# Editing a nanobody against a chagasin domain protein

The target was a proteinase inhibitor I42 chagasin domain-containing protein from the PVC group, possibly one domain of it.

Target sequence: MTLVAALAAFFSACSTAGGKSGGSFTEADSGKTFETSPGAAFDIHLKGNYTTGYSWNIASCDKNIIQPAGSKYTPSQPQRVGSGGIHHYTFNIVGKGQTTLKITYHRVWEKDVTPAQTFTLQIISK

Starting nanobody, numbered sequentially along the chain: EVQLVESGGGLVQAGGSLRLSCVASGITISDNDLAWYRQPPGNERDWVATIFGAYIKYADSVKGRFTVSRDNAKNTLYLQMNSLEPEDTATYYCWDPFLNIWGQGTLVTVSS

The two are predicted to dock like this:
């Protein structure tokens, strides 16, 4: 009976393989701490408006802990160009450790300008 | 691994045209934010254009002369440069602002 690695993997896989559970965050959650583990995923939903030239950009994170998994933009009024919308970002937890995910909203061509918005999430992956 | 690889640079006479390519791997280029930057010799990188969703914004210095487009089947971003001037001489970079990933660059030299 070869159970040692399988039992540990079963418990870890069962607790971490439970779908996309682990968190869904918006601007209101900026500054919060998210405790999680490798194999989990989380979503961030941020308001934006492409026609202003502003975009969300990852300013810092530890790529050994967090990796982006997808992005999608949903317009608020699809029939009206320039109405704004919601950016949907998905991330995977790929390693253990602590990192702060920092995402800034700015015009990438404007150097040394304070971002219009900043989102942060402290990740503790055990 | 996400990579952006630029190509299509070269020597061209003033008034000429050139099309640059940025081939992406590890991400899908459709509806993602991507930008073109250029670095003139001895200078800092300057913004050229950004594509975000269905929208494109150009720097004033290139508006009307440069056009950005995508070929989603080839996962490729293009920069069509027309009416080139010696001041357009630079290394051109493709950039994913969300991931903060740059390509290696492709050199464009515009002779007078």
């Amino acid at each position: 009976m070869t159970l040692v690695a399988a039992l540990a993997a079963f418990f870890s896989a069962c607790s971490t393989a439970g779908g996309k559970s682990g968190g869904s965050f918006t601007e209101a959650d900026s500054g919060k701490t998210f405790e999680t583990s490798p194999g989990a995923a989380f979503d961030i939903h941020l308001k934006g408006n492409y026609t202003t030239g502003y975009s969300w950009n990852i300013a810092s994170c530890d790529k050994n802990i967090i990796q982006p998994a997808g992005s999608k933009y949903t317009p608020s009024q699809p029939q009206r160009v320039g109405s704004g919308g919601i950016h949907h970002y998905t991330f995977n937890i790929v390693g253990k450790g602590q990192t702060t995910l920092k995402i800034t909203y700015h015009r990438v061509w404007e150097k040394d300008v304070t971002p219009a918005q900043t989102f942060t999430l402290q990740i503790i992956s055990k | 691994e996400v990579q952006l690889v630029e190509s299509g640079g070269g020597l061209v006479q003033a008034g000429g045209s050139l099309r640059l390519s940025c081939v992406a791997s590890g991400i899908t280029i459709s509806d993602n934010d991507l930008a073109w930057y250029r670095q003139p010799p001895g200078n800092e990188r300057d913004w050229v254009a950004t594509i975000f969703g269905a929208y494109i914004k150009y720097a004033d210095s290139v508006k009307g002369r440069f056009t950005v487009s995508r070929d989603n089947a080839k996962n490729t971003l293009y920069l069509q440069m027309n009416s080139l001037e010696p001041e357009d001489t630079a290394t051109y970079y493709c950039w994913d602002p969300f991931l903060n990933i740059w390509g290696q660059g492709t050199l464009v030299t515009v002779s007078s």

All structures and changes in binding here were computed by a model, and none was measured.

## Round 1: Y55F

The edit Y55F, in the binder's CDR2, left predicted affinity about the same. Phenylalanine lay against the target's helical residues Y50 and T51 just as tyrosine had, suggesting that the hydroxyl contributed little. The starting design remained the parent.

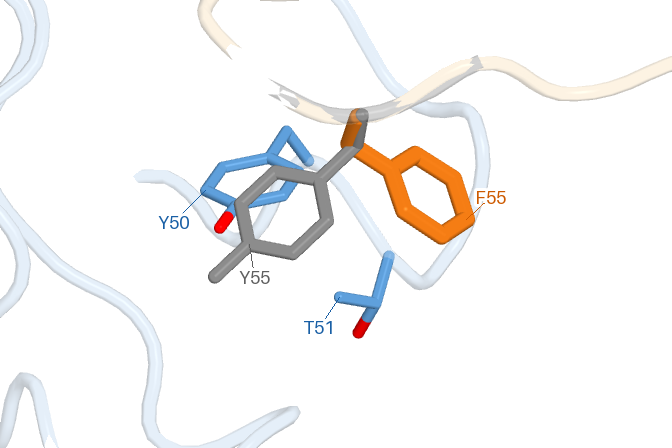
Y55F beside target Y50 and T51, with the old binder laid onto the new pose, the old side chain gray, the new one orange and target residues blue. Only one of the repeated predictions is pictured each time, with dashes for its possible hydrogen bonds; the description keeps to bonds found in a majority of the models.

## Round 2: D33W

With D33W in CDR1, predicted affinity rose sharply. The aspartate had touched and hydrogen-bonded to target Y50. Tryptophan gave up that bond but spread across target Y50, G53, Y54 and S55. Elsewhere, binder D31 gained contact with target K72 and a backbone hydrogen bond to target S71, while binder F52 reached target H87.

A glycine leaves the neighboring main chain exposed, so the broad indole ring probably covered surface that a short, charged side chain could not. This design became the parent.

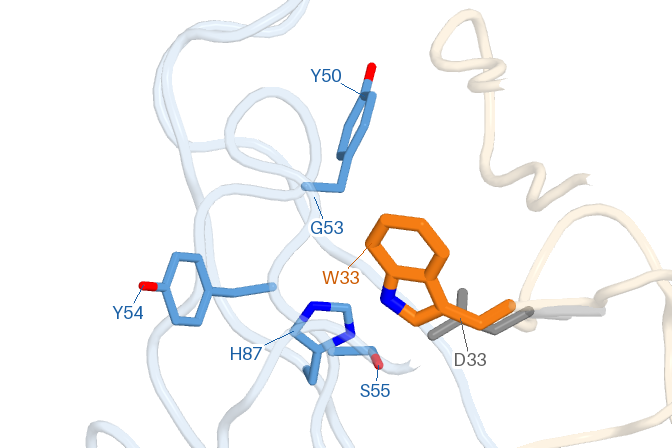
D33W with target Y50, G53, Y54, S55 and H87.

## Round 3: Y55S

The Y55S variant was predicted to bind far worse. In the new parent, binder Y55 rested against target Y50, T51, G53 and W109, whereas serine reached only Y50. Binder T50 also lost target W109, although binder K57 gained a hydrogen bond to the backbone of target T51. Removing the ring probably cost much more packing than that bond could repay. The edit was dropped.

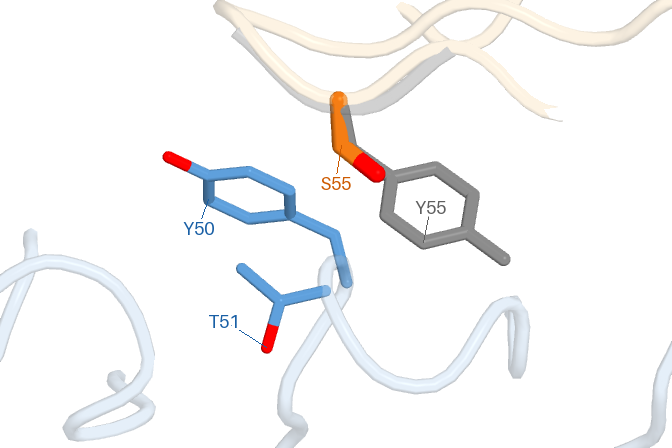
Y55S with target Y50 and T51, the old binder laid onto the new pose.

## Round 4: P97Y

P97Y, in CDR3, made the nanobody less likely to bind, by the model. Proline had touched only target V108. Tyrosine kept that contact, extended over target S55, W56, N57 and H106, and formed hydrogen bonds with S55, N57 and H106.

Its neighbors paid a price: binder W95 lost target V108, and binder W33 traded target Y54 for V108. The bulky ring may have disturbed packing worth more than its own new contacts. The parent was retained.

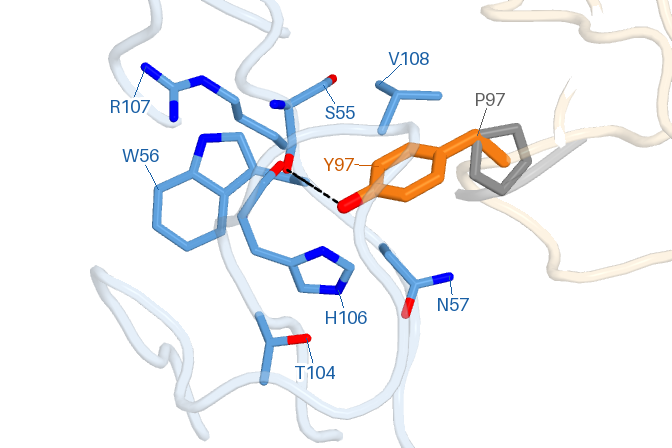
P97Y among target S55, W56, N57, H106, R107 and V108.

## Round 5: F98Y

Predicted affinity fell with F98Y, also in CDR3. The phenylalanine had nestled among target W56, I58, Y89, F91 and I103, a hydrophobic cluster on the strands. Tyrosine preserved the main-chain hydrogen bond with target I58 and still touched I58 and Y89, but exchanged W56, F91 and I103 for S71. Binder D31 lost its backbone bond to target S71.

Burying a hydroxyl without a partner is costly, which may explain why the ring shifted away from the cluster. The edit was not kept.

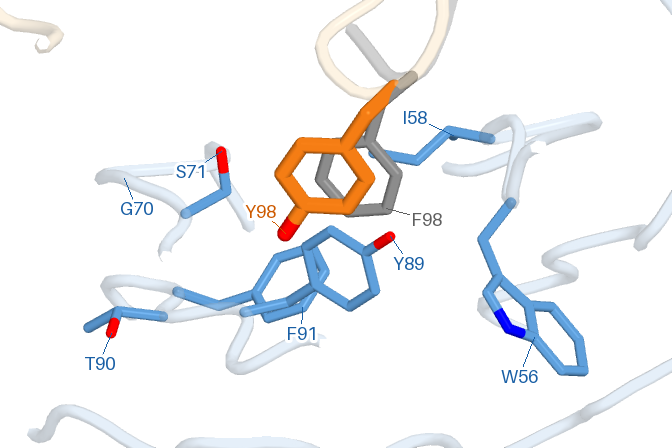
F98Y with target W56, I58, S71, Y89 and F91.

## Round 6: Y55R

The Y55R design was much less likely to bind, by the model. The tyrosine had contacted target Y50, T51, G53 and W109, but the variant could not be placed reliably on the target, so arginine's contacts were unknown. A flexible, charged side chain was plausibly a poor substitute for the aromatic ring. The parent stood.

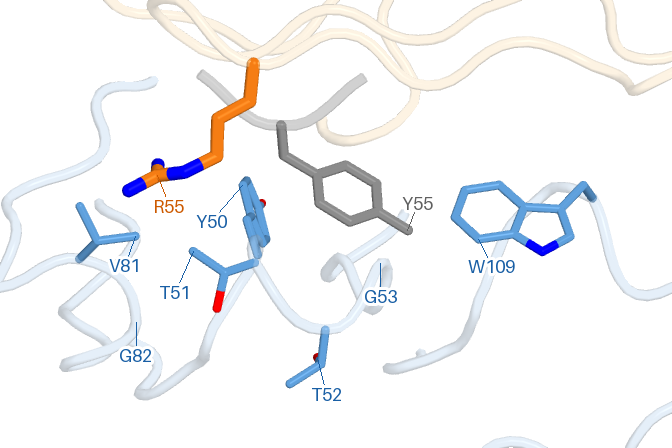
Y55R with target Y50, T51, T52, G53 and W109.

## Round 7: G53L

After G53L in CDR2, the nanobody was predicted to bind better. The binder's glycine had made no consistent contact, while leucine leaned against target Y50 and Y73. Adding a side chain beside these rings probably buried surface that had been left open. The edit joined W33 in the new parent.

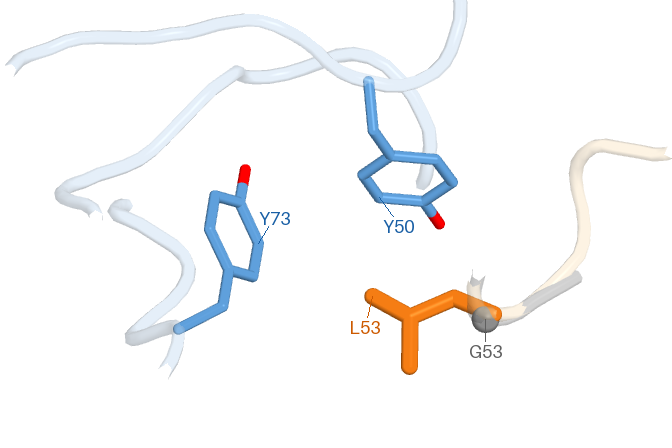
G53L with target Y50 and Y73.

## Round 8: A54F

A54F, at the next position in CDR2, made no clear difference to predicted affinity. Alanine had only grazed target Y50, and phenylalanine did no more. The extra hydrophobic bulk apparently found nothing to cover, and the parent kept its alanine.

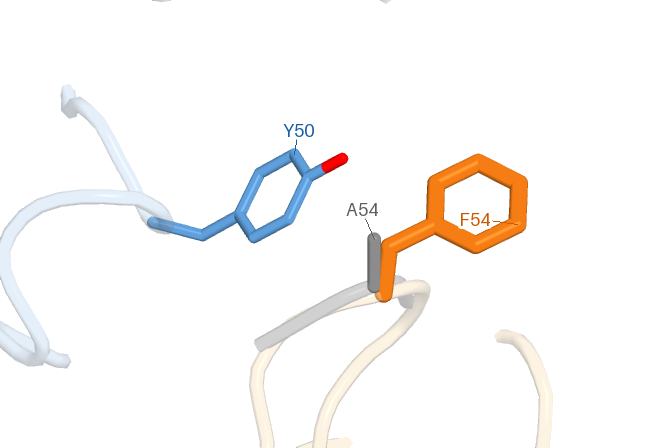
A54F near target Y50.

## Round 9: Y55K

Y55K lowered predicted affinity. In this parent, the tyrosine touched target Y50, T51, T52, G53 and W109. Lysine held on to Y50, T51 and G53 and hydrogen-bonded to the T51 backbone, but lost T52 and W109.

Its methylene chain may have replaced part of the ring's packing. Together with the phenylalanine, serine and arginine variants, this pointed to a preference for an aromatic ring at binder position 55. The edit was discarded.

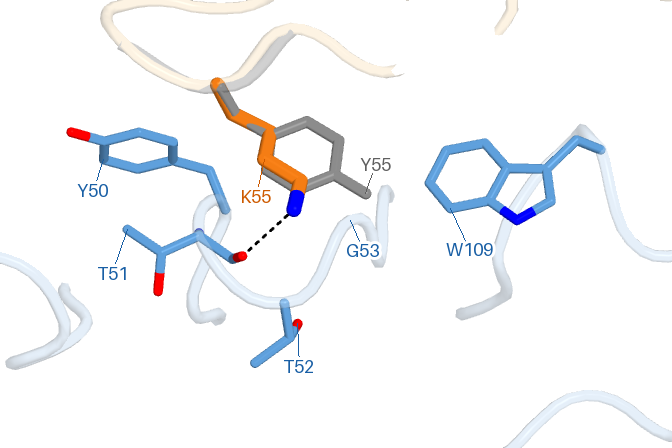
Y55K with target Y50, T51, T52, G53 and W109.

## Round 10: W33N

The nanobody carrying W33N was predicted to bind worse. Tryptophan's coverage of target Y50, G53, Y54 and S55 gave way to a hydrogen bond with S55. Binder D31 lost its packing and salt bridge with target K72, while binder F98 picked up target N57. As with the original aspartate, a small polar side chain seemed unable to match the broad ring. W33 stayed.

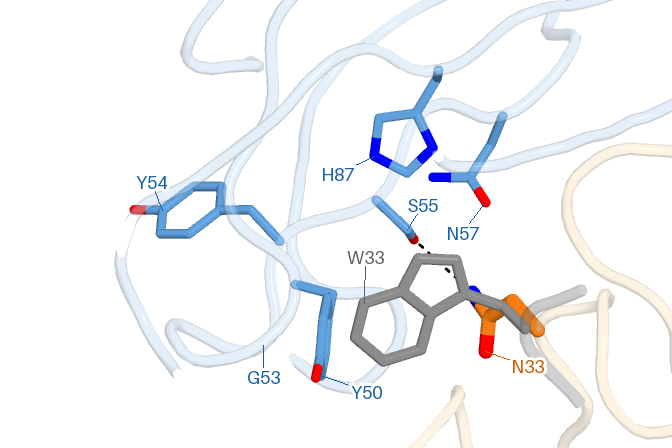
W33N with target Y50, G53, Y54, S55, N57 and H87.

## Round 11: N100D

With N100D in CDR3, the design was about as likely to bind as the parent, by the model. Both asparagine and aspartate merely brushed target K63. The new negative charge formed no salt bridge with that lysine, so proximity alone appeared to offer little. The edit was set aside.

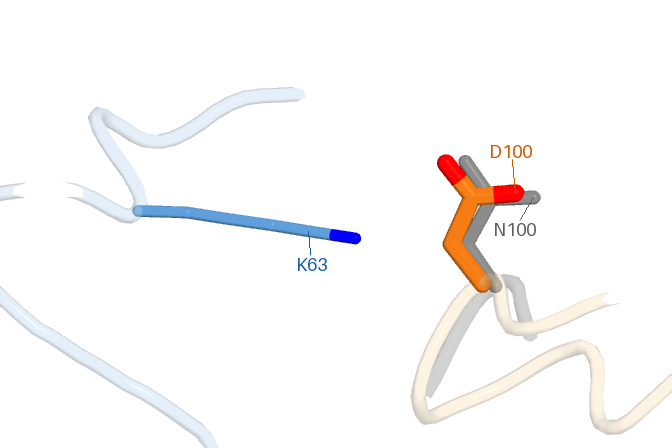
N100D near target K63.

## Round 12: D31E

Predicted affinity held roughly steady after D31E in CDR1. Glutamate kept the backbone hydrogen bond to target S71 but lost aspartate's packing and salt bridge with target K72. Binder F98 gained contact with target N57. The salt bridge therefore looked dispensable, as charge pairs exposed to water often are. The parent was unchanged.

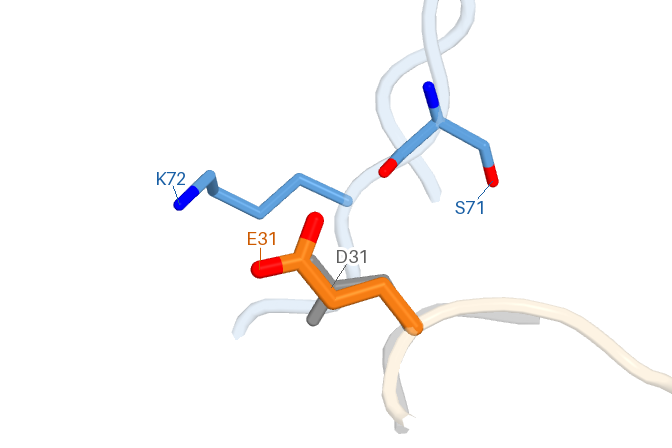
D31E with target S71 and K72.

## Round 13: N100S

The N100S variant was predicted to bind about as well as the parent. Where asparagine had skimmed target K63, serine made a backbone hydrogen bond to it. Binder P97 gained contact with target N57 and a main-chain bond with target I58, while binder F98 exchanged target I103 for P68. These CDR3 rearrangements brought no evident net benefit, and the edit was not adopted.

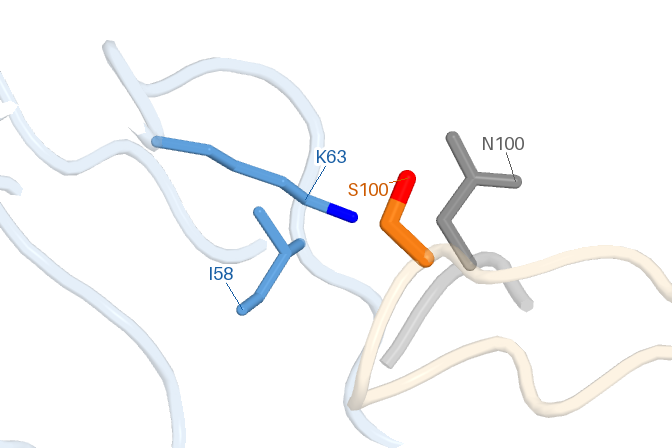
N100S with target I58 and K63.

## Round 14: L53E

L53E left predicted affinity essentially unchanged. Glutamate still lay against target Y50 but lost leucine's contact with target Y73. This qualified the lesson of round 7: neither the Y73 contact nor a wholly hydrophobic side chain seemed necessary. Covering Y50, or simply replacing a flexible glycine, may have been what mattered. The parent kept L53.

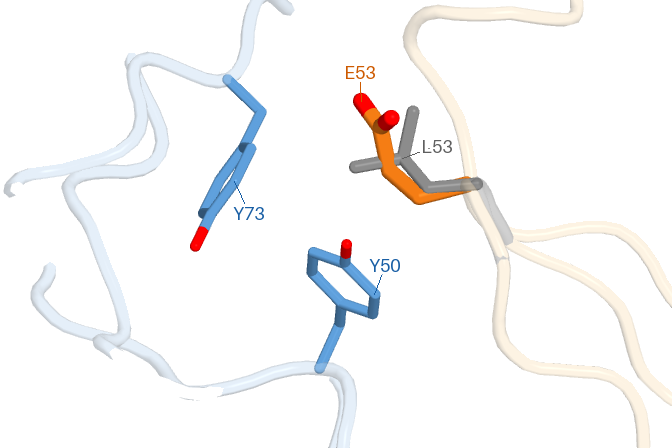
L53E with target Y50 and Y73.

## Round 15: F52I

Predicted affinity fell steeply with F52I in CDR2. Phenylalanine had fitted against the rings of target Y50, Y73 and H87. Isoleucine kept Y50 and touched target G53 but reached neither Y73 nor H87.

Binder D31 also lost its salt bridge with target K72, though round 12 suggested that this mattered little. More likely, a shorter, branched side chain could not fill a site suited to a flat ring. The edit was rejected.

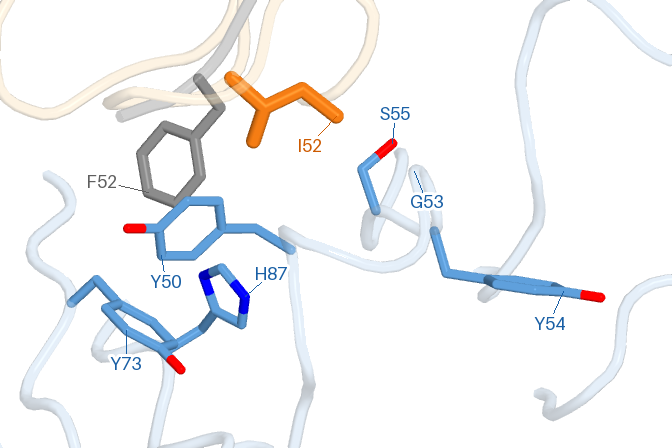
F52I with target Y50, G53, Y73 and H87.

## Round 16: P97V

P97V in CDR3 made the nanobody more likely to bind, by the model. Proline's contact with target V108 was replaced by a backbone hydrogen bond to target N57. Binder N100 gained a hydrogen bond to the backbone of target I58, and framework D46 formed a salt bridge with target K111, while binder T50 lost target W109.

Unlike proline, valine has a backbone NH and favors an extended chain, which may have helped CDR3 settle along the target strand. Tyrosine had also bonded to N57, so valine's advantage probably lay in doing so without displacing binder W33 and W95. The edit was carried forward.

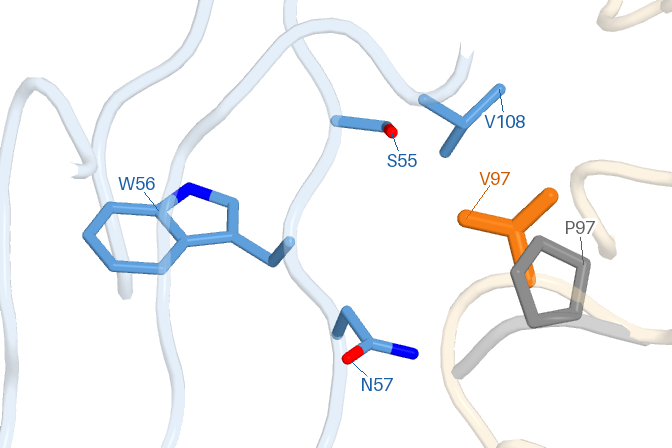
P97V with target S55, W56, N57 and V108.

## What this target wants from a binder

The best design combined D33W, G53L and P97V. It was predicted to bind far better than the starting nanobody, and its interface was modelled with confidence.

Final sequence: EVQLVESGGGLVQAGGSLRLSCVASGITISDNWLAWYRQPPGNERDWVATIFLAYIKYADSVKGRFTVSRDNAKNTLYLQMNSLEPEDTATYYCWDVFLNIWGQGTLVTVSS

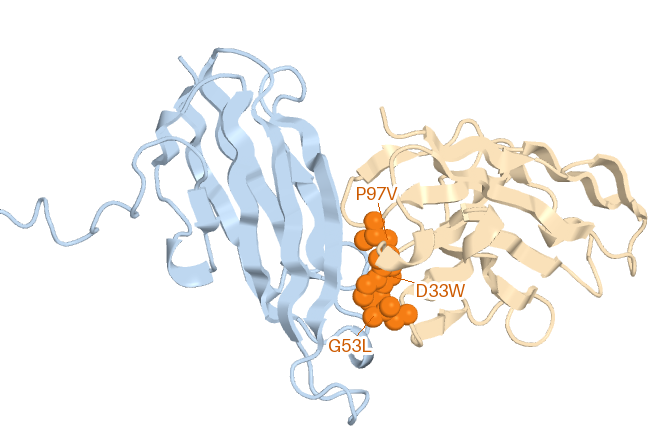
The final complex, with the target pale blue, the binder pale orange and side chains that differ from the start shown as orange spheres.

The predictions favored aromatic side chains around target Y50. Binder W33 covered Y50 and the stretch from G53 to S55, binder F52 met Y50, Y73 and H87, and binder Y55 spanned Y50, T51, G53 and W109. Phenylalanine also served at position 55 in the starting design. Binder position 53 did better with leucine than with glycine, and tolerated glutamate.

In CDR3, the predictions favored phenylalanine at 98, seated among target W56, I58, Y89, F91 and I103, and a compact valine at 97, with backbone bonds tying this segment to target N57 and I58. Binder W47 and K57 against target W109, binder W95 against target V108, and binder L99 against target P68 also formed part of the interface, but were never edited.

The changes to avoid, by the model, were a small polar residue at binder position 33, isoleucine at 52, serine or a positive charge at 55, a bulky ring at 97 and an added hydroxyl at 98. The edits tried at 31, 54 and 100 made little difference. Overall, well-fitted rings and backbone pairing appeared to count for more than additional side-chain hydrogen bonds or charge pairs.